The target is a bacterial alpha/beta fold hydrolase, or possibly one domain of it: MIDFLINEPTQPKGVNLILAHGAGASMDSAFMNTIAESVAADGIRVWRFEFPYMSERRSTGKKRPPNTQKVLLESWREAIRQVGDRLLQMGAADEPIVIGGKSMGGRMASLLADEVKPSGLICLGYPFHALGKPEKPRTEHLAEIATPTLILQGVRDPMGNQERVSEYSLSEMIELFWLQDGDHDLKPRVKSGVTHQDNMALASQRMVAFIKGLS

The starting design is a 93-residue helical minibinder: SREASRREIDRILRQAGRVLERLERIREEMGGSSLSREERRRLRRALNDGYGEFLYYKLQLQRRRGEASPEQKRAIRELFEASDEIYRELRRR

Structure prediction before any mutation:
Amino acid sequence: MIDFLINEPTQPKGVNLILAHGAGASMDSAFMNTIAESVAADGIRVWRFEFPYMSERRSTGKKRPPNTQKVLLESWREAIRQVGDRLLQMGAADEPIVIGGKSMGGRMASLLADEVKPSGLICLGYPFHALGKPEKPRTEHLAEIATPTLILQGVRDPMGNQERVSEYSLSEMIELFWLQDGDHDLKPRVKSGVTHQDNMALASQRMVAFIKGLS
Amino acid sequence: SREASRREIDRILRQAGRVLERLERIREEMGGSSLSREERRRLRRALNDGYGEFLYYKLQLQRRRGEASPEQKRAIRELFEASDEIYRELRRR
Repeated sequence: MIDFLINEPTQPKGVNLILAHGAGASMDSAFMNTIAESVAADGIRVWRFEFPYMSERRSTGKKRPPNTQKVLLESWREAIRQVGDRLLQMGAADEPIVIGGKSMGGRMASLLADEVKPSGLICLGYPFHALGKPEKPRTEHLAEIATPTLILQGVRDPMGNQERVSEYSLSEMIELFWLQDGDHDLKPRVKSGVTHQDNMALASQRMVAFIKGLS
Repeated sequence: SREASRREIDRILRQAGRVLERLERIREEMGGSSLSREERRRLRRALNDGYGEFLYYKLQLQRRRGEASPEQKRAIRELFEASDEIYRELRRR
């Protein structure tokens, strides 16, 4: 049984987002709270969960490396299954489910998307390659992904900047939204003329528009 | 002051208007019957990137709408409605 952190909208639109954290921060980090609260304010129920290694960090206070890909994917499948079961119990089995996440969490969702066939996929700060390893891109499955996908990416993200990503062969089902001067956390430099709050607000608004456009 | 806010809204409306005019030209060019697939893909990317730029002005206007004059509120509404056509074009695959 997964302990979901749920943002219940006050005016629900009958759509659900399952949202996974990135490698270095919990499901209730400032970044994750901002995104989840903003999206839920527009009527989307948000289901946040933690991968096993992060739950262990929370309970013990000790740092643990991320789980293996196999464990991360299995945790993702279990989260999707349990949300589906709870929606059925709530009489809401017909409500669409969108899956997504920050960085690692989003990439894991992208590997499952065409198998589980959610209504859509959202990735915030997609790690197209490992930090410092641009010659080893992780884009093969993205070239043919059939799931409607939104990637919210900082222009200056060191794991996939705009210039480099523009050269990739990505599926036509992928929509890219570039956050001005944003890094891996969508954070711009002080002198850019935009704020981190601007980028986070636009990312959230674009996510809502994407989700509403799926029906 | 409200006067300063209203001058800033006029500035943002002018800047957003110029971006939107450029996007409209791109959309009209995409409607051309003689475009190759590669040319159409390039124009669609330019439209997408420019719409992303427009959204920063939209955010600024949304935040300042309460201080806008009635005339400015009409201009903002018209600008947002025109931009919705650009977004609908981007959603067409």

The site combines a target strand, Glu175 to Leu179, with the target helix running from Asp198 to Leu214. The binder's second helix lays Leu55, Tyr56 and Leu59 over the target's Phe177 and Leu202, flanked by salt bridges, while its third helix reaches the target's Arg206. Throughout, residues numbered up to 93 are the binder's, and higher numbers are the target's. All structures and binding effects here are inferred by computation, not observed.

Glu67→Asp shortens an acidic side chain on the second helix that has no lasting contact with the target. Applied to this binder, the mutation is predicted to be roughly neutral for binding. Asp67 keeps the charge and likewise stays out of the interface, which probably explains the indifference. The starting design remains the running best.

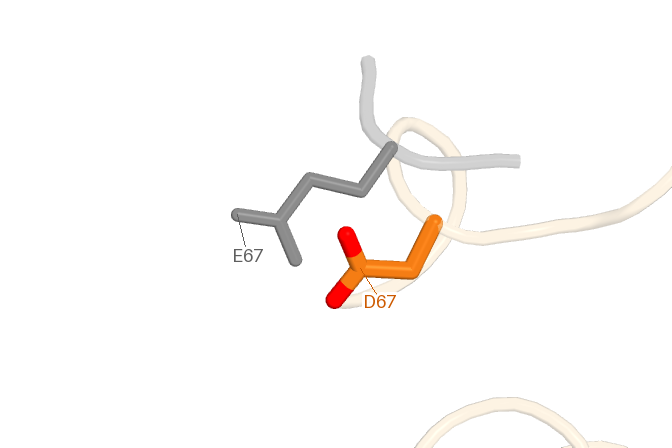
Glu67→Asp, with the old side chain gray and the new one orange; target residues, blue in close-ups, are too distant to appear here. Dashes in these pictures mark polar contacts in a single prediction; some don't hold up in repeat predictions, and the text doesn't count them.

Arg63→Ala truncates a second-helix residue that forms a salt bridge with the target's Asp198. With it applied, binding is presumably much reduced. The binder can no longer be placed reliably on the target, suggesting that the charge pair anchors this end of the helix. Arg63 stays.

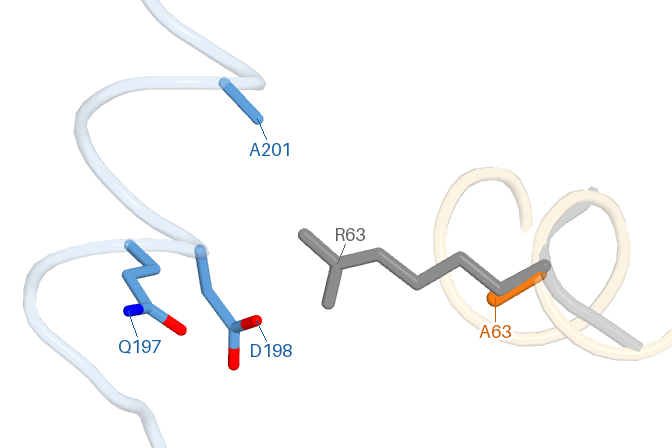
Arg63→Ala, laid onto the earlier pose beside the target's Gln197, Asp198 and Ala201.

Ser34→Gly/Arg88→Val/Leu90→Gly changes a loop residue and two third-helix residues, none in steady contact with the target. This variant is predicted to be a far stronger binder than the running best, and replaces it. Val88 rests against the target's Lys212, while neither glycine engages. The binder shifts: Asn48 gains a hydrogen bond to Arg206 and contact with Glu175, Tyr56 leaves Val194 and Asn199, and Arg93 loses its salt bridge to Glu175. Removing a positive charge near a lysine may help, but no mutation can be credited alone.

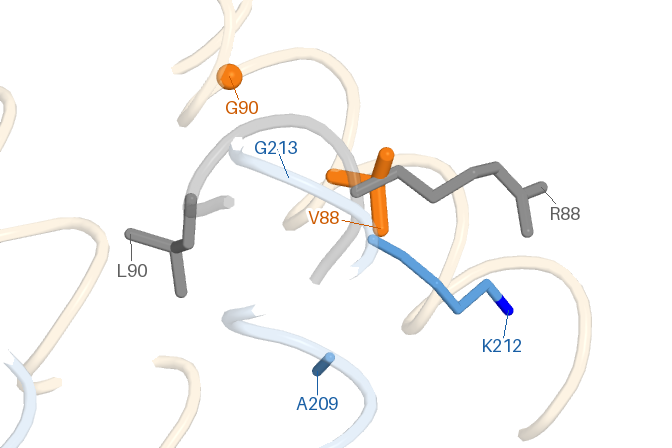
Arg88→Val and Leu90→Gly near the target's Ala209, Lys212 and Gly213, with the old binder laid onto the new pose.

Tyr51→Phe removes the hydroxyl from a second-helix ring lying against the target's Arg206 and Ala209. With this mutation, the computed affinity falls sharply. Phe51 keeps both contacts, and Gln62 and Asp84 gain polar partners, but Tyr56 loses its packing against Phe177 and Gln180 and its hydrogen bond to the Trp178 backbone. The local contacts do not explain the loss, which may arise indirectly through Tyr56.

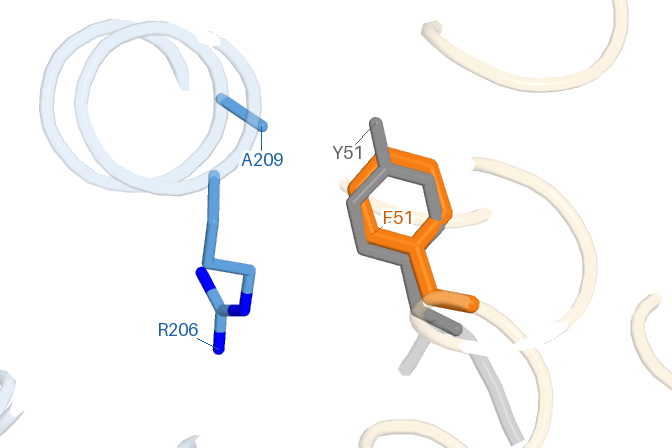
Tyr51→Phe beside the target's Arg206 and Ala209.

Tyr56→Trp/Tyr87→Phe/Arg91→His alters both contacting helices. Tyr56 touches Phe177, Gln180 and Leu202 and hydrogen-bonds to the backbone of Trp178 and Gln180. Tyr87 hydrogen-bonds to Glu175 and Arg206, and Arg91 pairs with Glu175. Together the mutations are predicted to be highly detrimental. Trp56 touches only Asp198, Phe87 keeps only Ala209, and His91 bonds to Arg206 in place of the salt bridge. Arg41 also lets go of Glu172. The binder seems to lose much of its polar grip along the strand, though the blame cannot be divided.

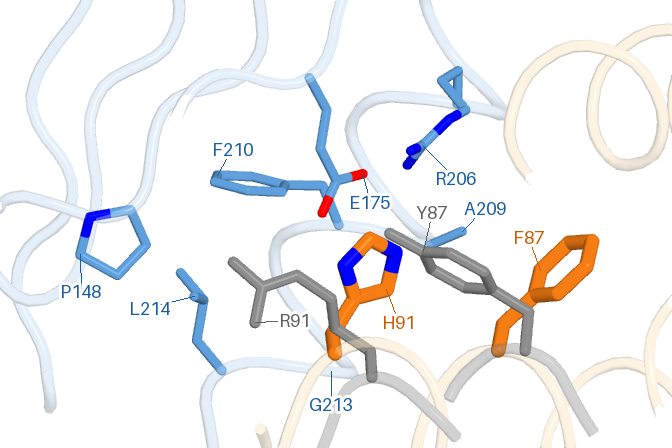
Arg91→His and Tyr87→Phe among the target's Glu175, Arg206, Ala209, Phe210 and Gly213.

Val88→Pro replaces the third-helix residue that leans on the target's Lys212. With proline in place, binding is expected to be greatly reduced. Pro88 makes no steady contact and the pose moves, separating Tyr51 from Arg206 and Ala209 and breaking the bond between Asn48 and Arg206. Proline lacks the amide hydrogen that a helix uses, so a distorted third helix is a plausible cause.

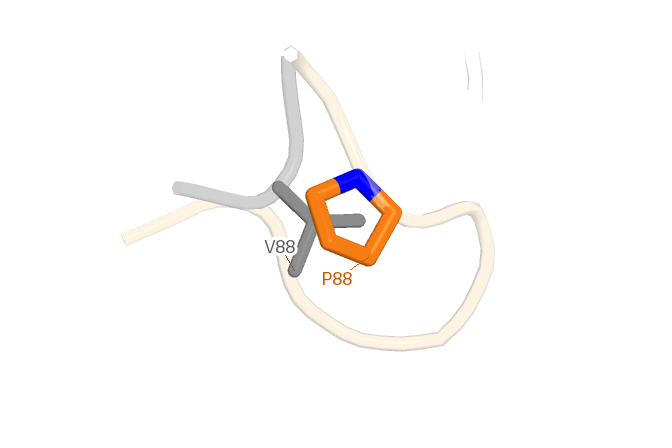
Val88→Pro, with the old binder laid onto the new pose and no target residue near enough to draw.

Leu59→Tyr enlarges a second-helix side chain that sits against the target's Asp198 and Leu202. The variant is modelled as a far weaker binder than the running best. Tyr59 hydrogen-bonds to Asp198 and touches Ala201, but no longer meets Leu202. The added hydrogen bond apparently cannot repay the lost nonpolar fit between the two leucines.

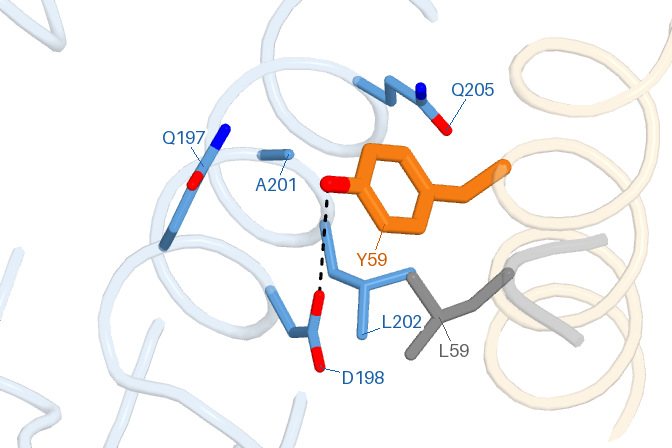
Leu59→Tyr beside the target's Asp198, Ala201 and Leu202.

Asn48→Gln/Leu59→Tyr/Tyr87→Phe combines that mutation with changes to two hydrogen-bonding residues. Asn48, on the second helix, bonds to the Leu176 backbone and Arg206, and Tyr87 bonds to Glu175 and Arg206. With all three, the predicted affinity drops steeply. No dependable pose emerges, so new contacts cannot be assigned. Leu59→Tyr is damaging by itself, and the longer amide and missing hydroxyl may further loosen the network around Arg206.

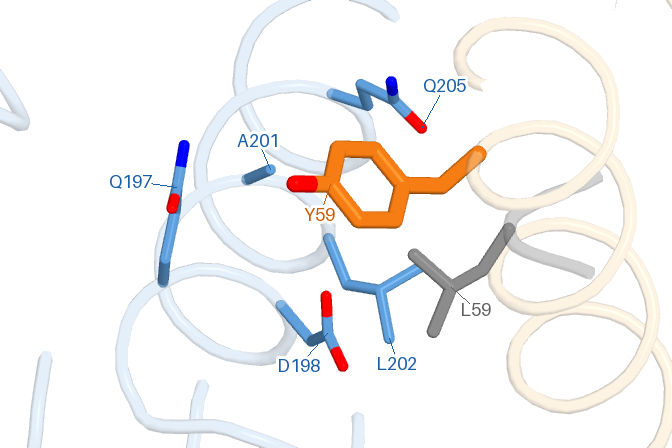
Leu59→Tyr in the triple variant, with the target's Asp198, Ala201, Leu202 and Gln205.

Asn48→Tyr puts an aromatic ring where a small amide touches the target's Glu175 and links Leu176 to Arg206. Applied to this binder, it is predicted to be strongly detrimental. Tyr48 still touches Glu175 and bonds to Arg206 through its own backbone, but the Leu176 bond disappears. Leu55 and Tyr56 both lose Phe177, and Tyr56 loses its bond to Trp178. The bulky ring probably pushes the helix away from the strand.

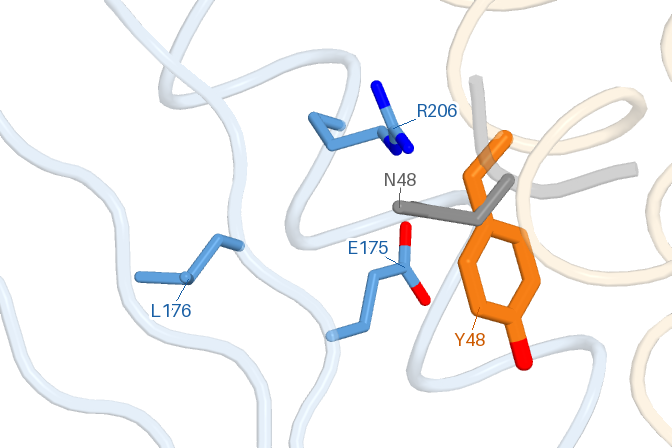
Asn48→Tyr beside the target's Glu175, Leu176 and Arg206.

Lys58→Ile/Gln62→Glu/Val88→Leu changes two second-helix neighbours of the target's Gln205, which Lys58 hydrogen-bonds and Gln62 only grazes, along with the valine against Lys212. With these applied, binding is presumably much diminished. Leu88 still meets Lys212, but Ile58 and Glu62 find no partner, and Tyr56 trades Phe177 and Trp178 for Val194 and Asn199. Either the lost Gln205 bond or the larger residue at 88 could unsettle the fit; their effects are not separated.

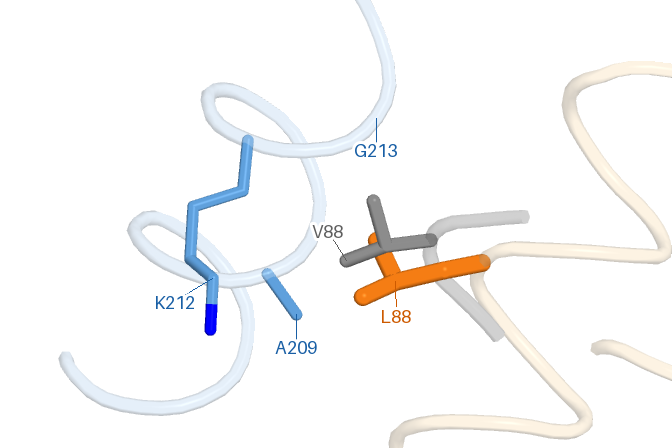
Val88→Leu near the target's Ala209, Lys212 and Gly213.

Asn48→Tyr/Arg63→Tyr/Val88→Glu replaces the amide linking Leu176 and Arg206, the arginine holding Asp198 and the Gly193 backbone, and the valine against Lys212. This variant is computed to be a much weaker binder than the running best. Its position on the target is uncertain. Since tyrosine at 48 and loss of arginine at 63 are each costly alone, the result says little about Glu88.

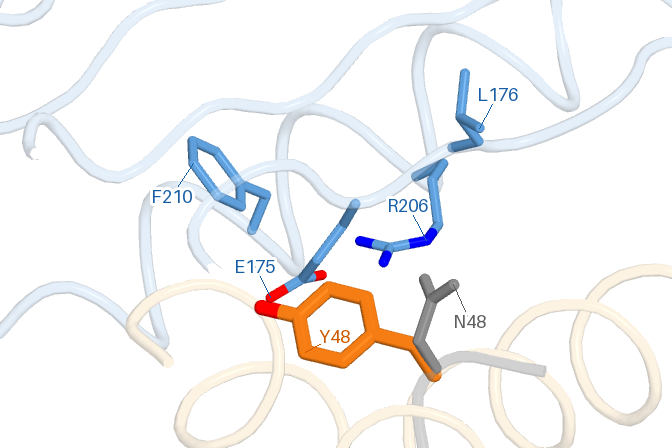
Asn48→Tyr, laid onto the earlier pose with the target's Glu175, Leu176, Arg206 and Phe210.

Leu55→Gln/Lys58→Leu/Arg63→Trp runs along the second helix, where Leu55 lies against Phe177 and Arg206, Lys58 bonds to Gln205, and Arg63 holds Gly193 and Asp198. With these mutations, the modelled affinity falls a long way. No trustworthy arrangement of the complex is found. Tryptophan cannot supply the salt bridge, which may be reason enough, and polar glutamine is probably a poor partner for Phe177.

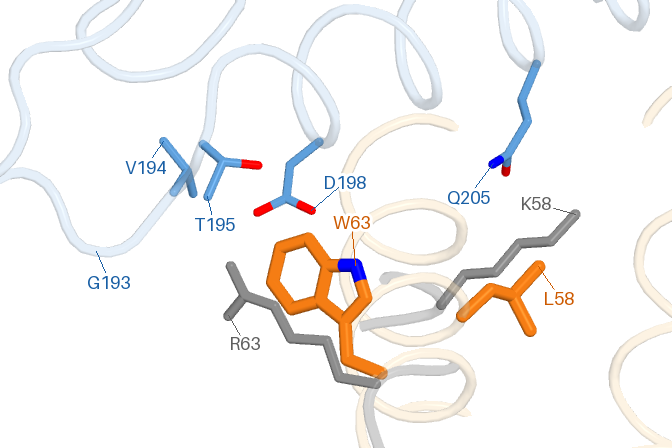
Arg63→Trp and Lys58→Leu, laid onto the earlier pose near the target's Gly193, Asp198 and Gln205.

Arg2→Leu/Gly52→Asn/Gln60→Gly changes one position on the first helix and two on the second. Only Gly52 reaches the target, brushing Phe177. Applied to this binder, the set is predicted to be beneficial, and all three mutations pass into the running best. Asn52 lies against Phe177 and hydrogen-bonds to the Leu176 backbone and Arg206, the same partners that Asn48 uses. Leu2 and Gly60 remain outside the interface. A second link between the target's strand and helix is the likeliest explanation, although Asn52 is not tested alone.

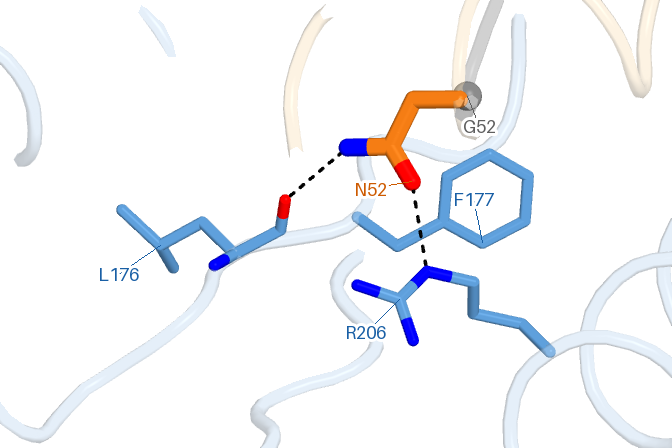
Gly52→Asn beside the target's Leu176, Phe177 and Arg206.

Ile76→Met exchanges a third-helix residue with no persistent target contact. With it applied, binding is presumably enhanced, and the variant becomes the running best. Met76 does not engage the target either, though Val88 now also touches Gly213. The flexible, unbranched side chain may let the helix settle differently, but the contacts offer little explanation.

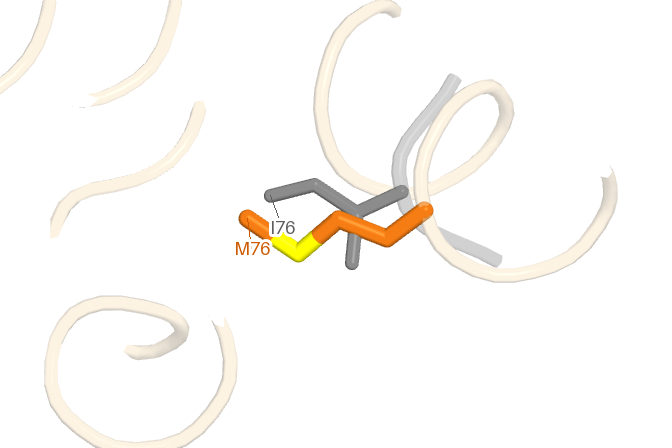
Ile76→Met, with no target residue close enough to be shown.

Asn48→Gly/Arg63→Leu/Tyr87→Phe removes the polar groups by which Asn48 binds Leu176 and Arg206, Arg63 binds Gly193 and Asp198, and Tyr87 binds Glu175 and Arg206. With this combination, the expected affinity falls heavily. The binder finds no well-defined seat on the target. None of the new residues has a side chain able to hydrogen-bond, and the remaining contacts, including those of Asn52, appear unable to compensate.

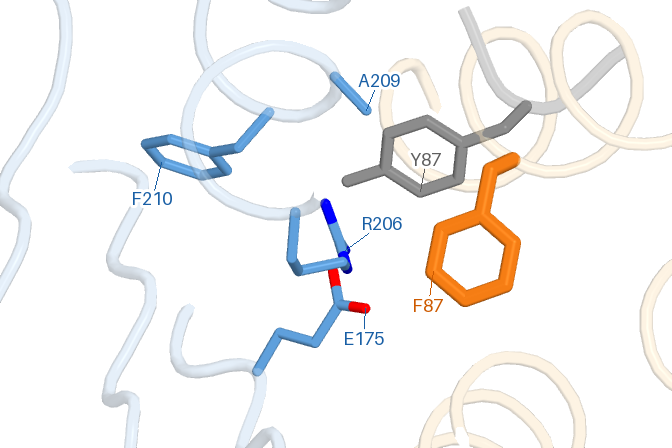
Tyr87→Phe with the target's Glu175, Arg206, Ala209 and Phe210.

Asn48→Arg/Leu55→Phe/Arg63→Phe replaces the amide bonded to Leu176 and Arg206, the leucine against Phe177 and Arg206, and the arginine paired with Asp198. The combination is predicted to be very detrimental, and the running best stands. Arg48 bonds instead to the backbone of Glu172 and Ile174, and Phe55 extends its contacts to Gln205 and Ala209. Phe63 has no steady partner, however, while Leu59 loses Asp198 and Tyr56 its packing against Gln180. The new contacts seemingly fail to offset the release of this end of the helix.

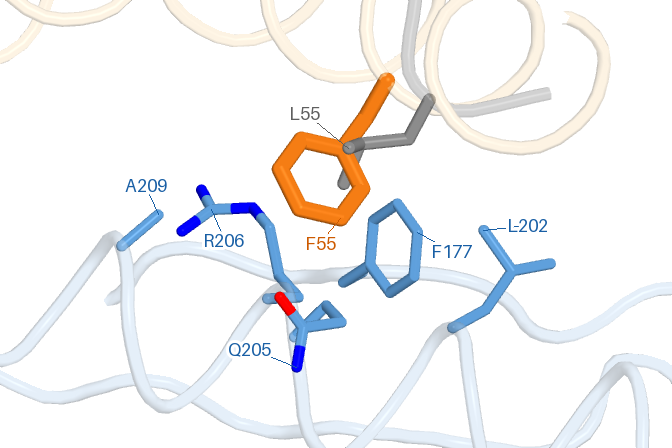
Leu55→Phe among the target's Phe177, Leu202, Gln205, Arg206 and Ala209.

The best design overall, predicted to bind far more strongly than the starting one, carries Arg2→Leu/Ser34→Gly/Gly52→Asn/Gln60→Gly/Ile76→Met/Arg88→Val/Leu90→Gly: SLEASRREIDRILRQAGRVLERLERIREEMGGSGLSREERRRLRRALNDGYNEFLYYKLGLQRRRGEASPEQKRAMRELFEASDEIYVEGRRR

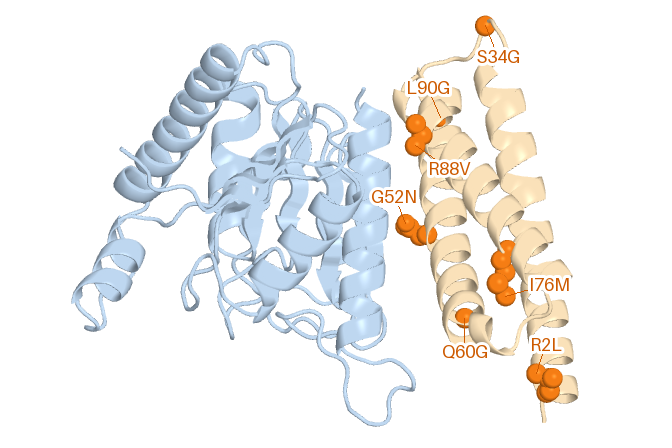
The final complex, with the target pale blue, the binder pale orange and the side chains that differ from the start as orange spheres.

Against this target, the predictions favor a helix held by arginines at both ends of the site: Arg37 and Arg41 at the target's Glu172, and Arg63 at its Asp198. Between them they favor small amides at 48 and 52, linking the Leu176 backbone to Arg206, and leucines at 55 and 59 over Phe177 and Leu202. Tyrosine is preferred at 51, against Arg206 and Ala209, and at 56, where it combines packing with hydrogen bonds to the target's backbone.

On the third helix, the favored arrangement has Tyr87 bonding to Glu175 and Arg206, Arg91 pairing with Glu175, a compact valine at 88 against Lys212 and Gly213, and Arg92 bonding to the backbone of Lys212 and Ser215. Methionine is preferred at 76 despite lying outside the interface. The clearest things to avoid, each predicted to be costly alone, are losing Arg63, removing the hydroxyl of Tyr51, placing a bulky tyrosine at 48 or 59, and putting proline at 88.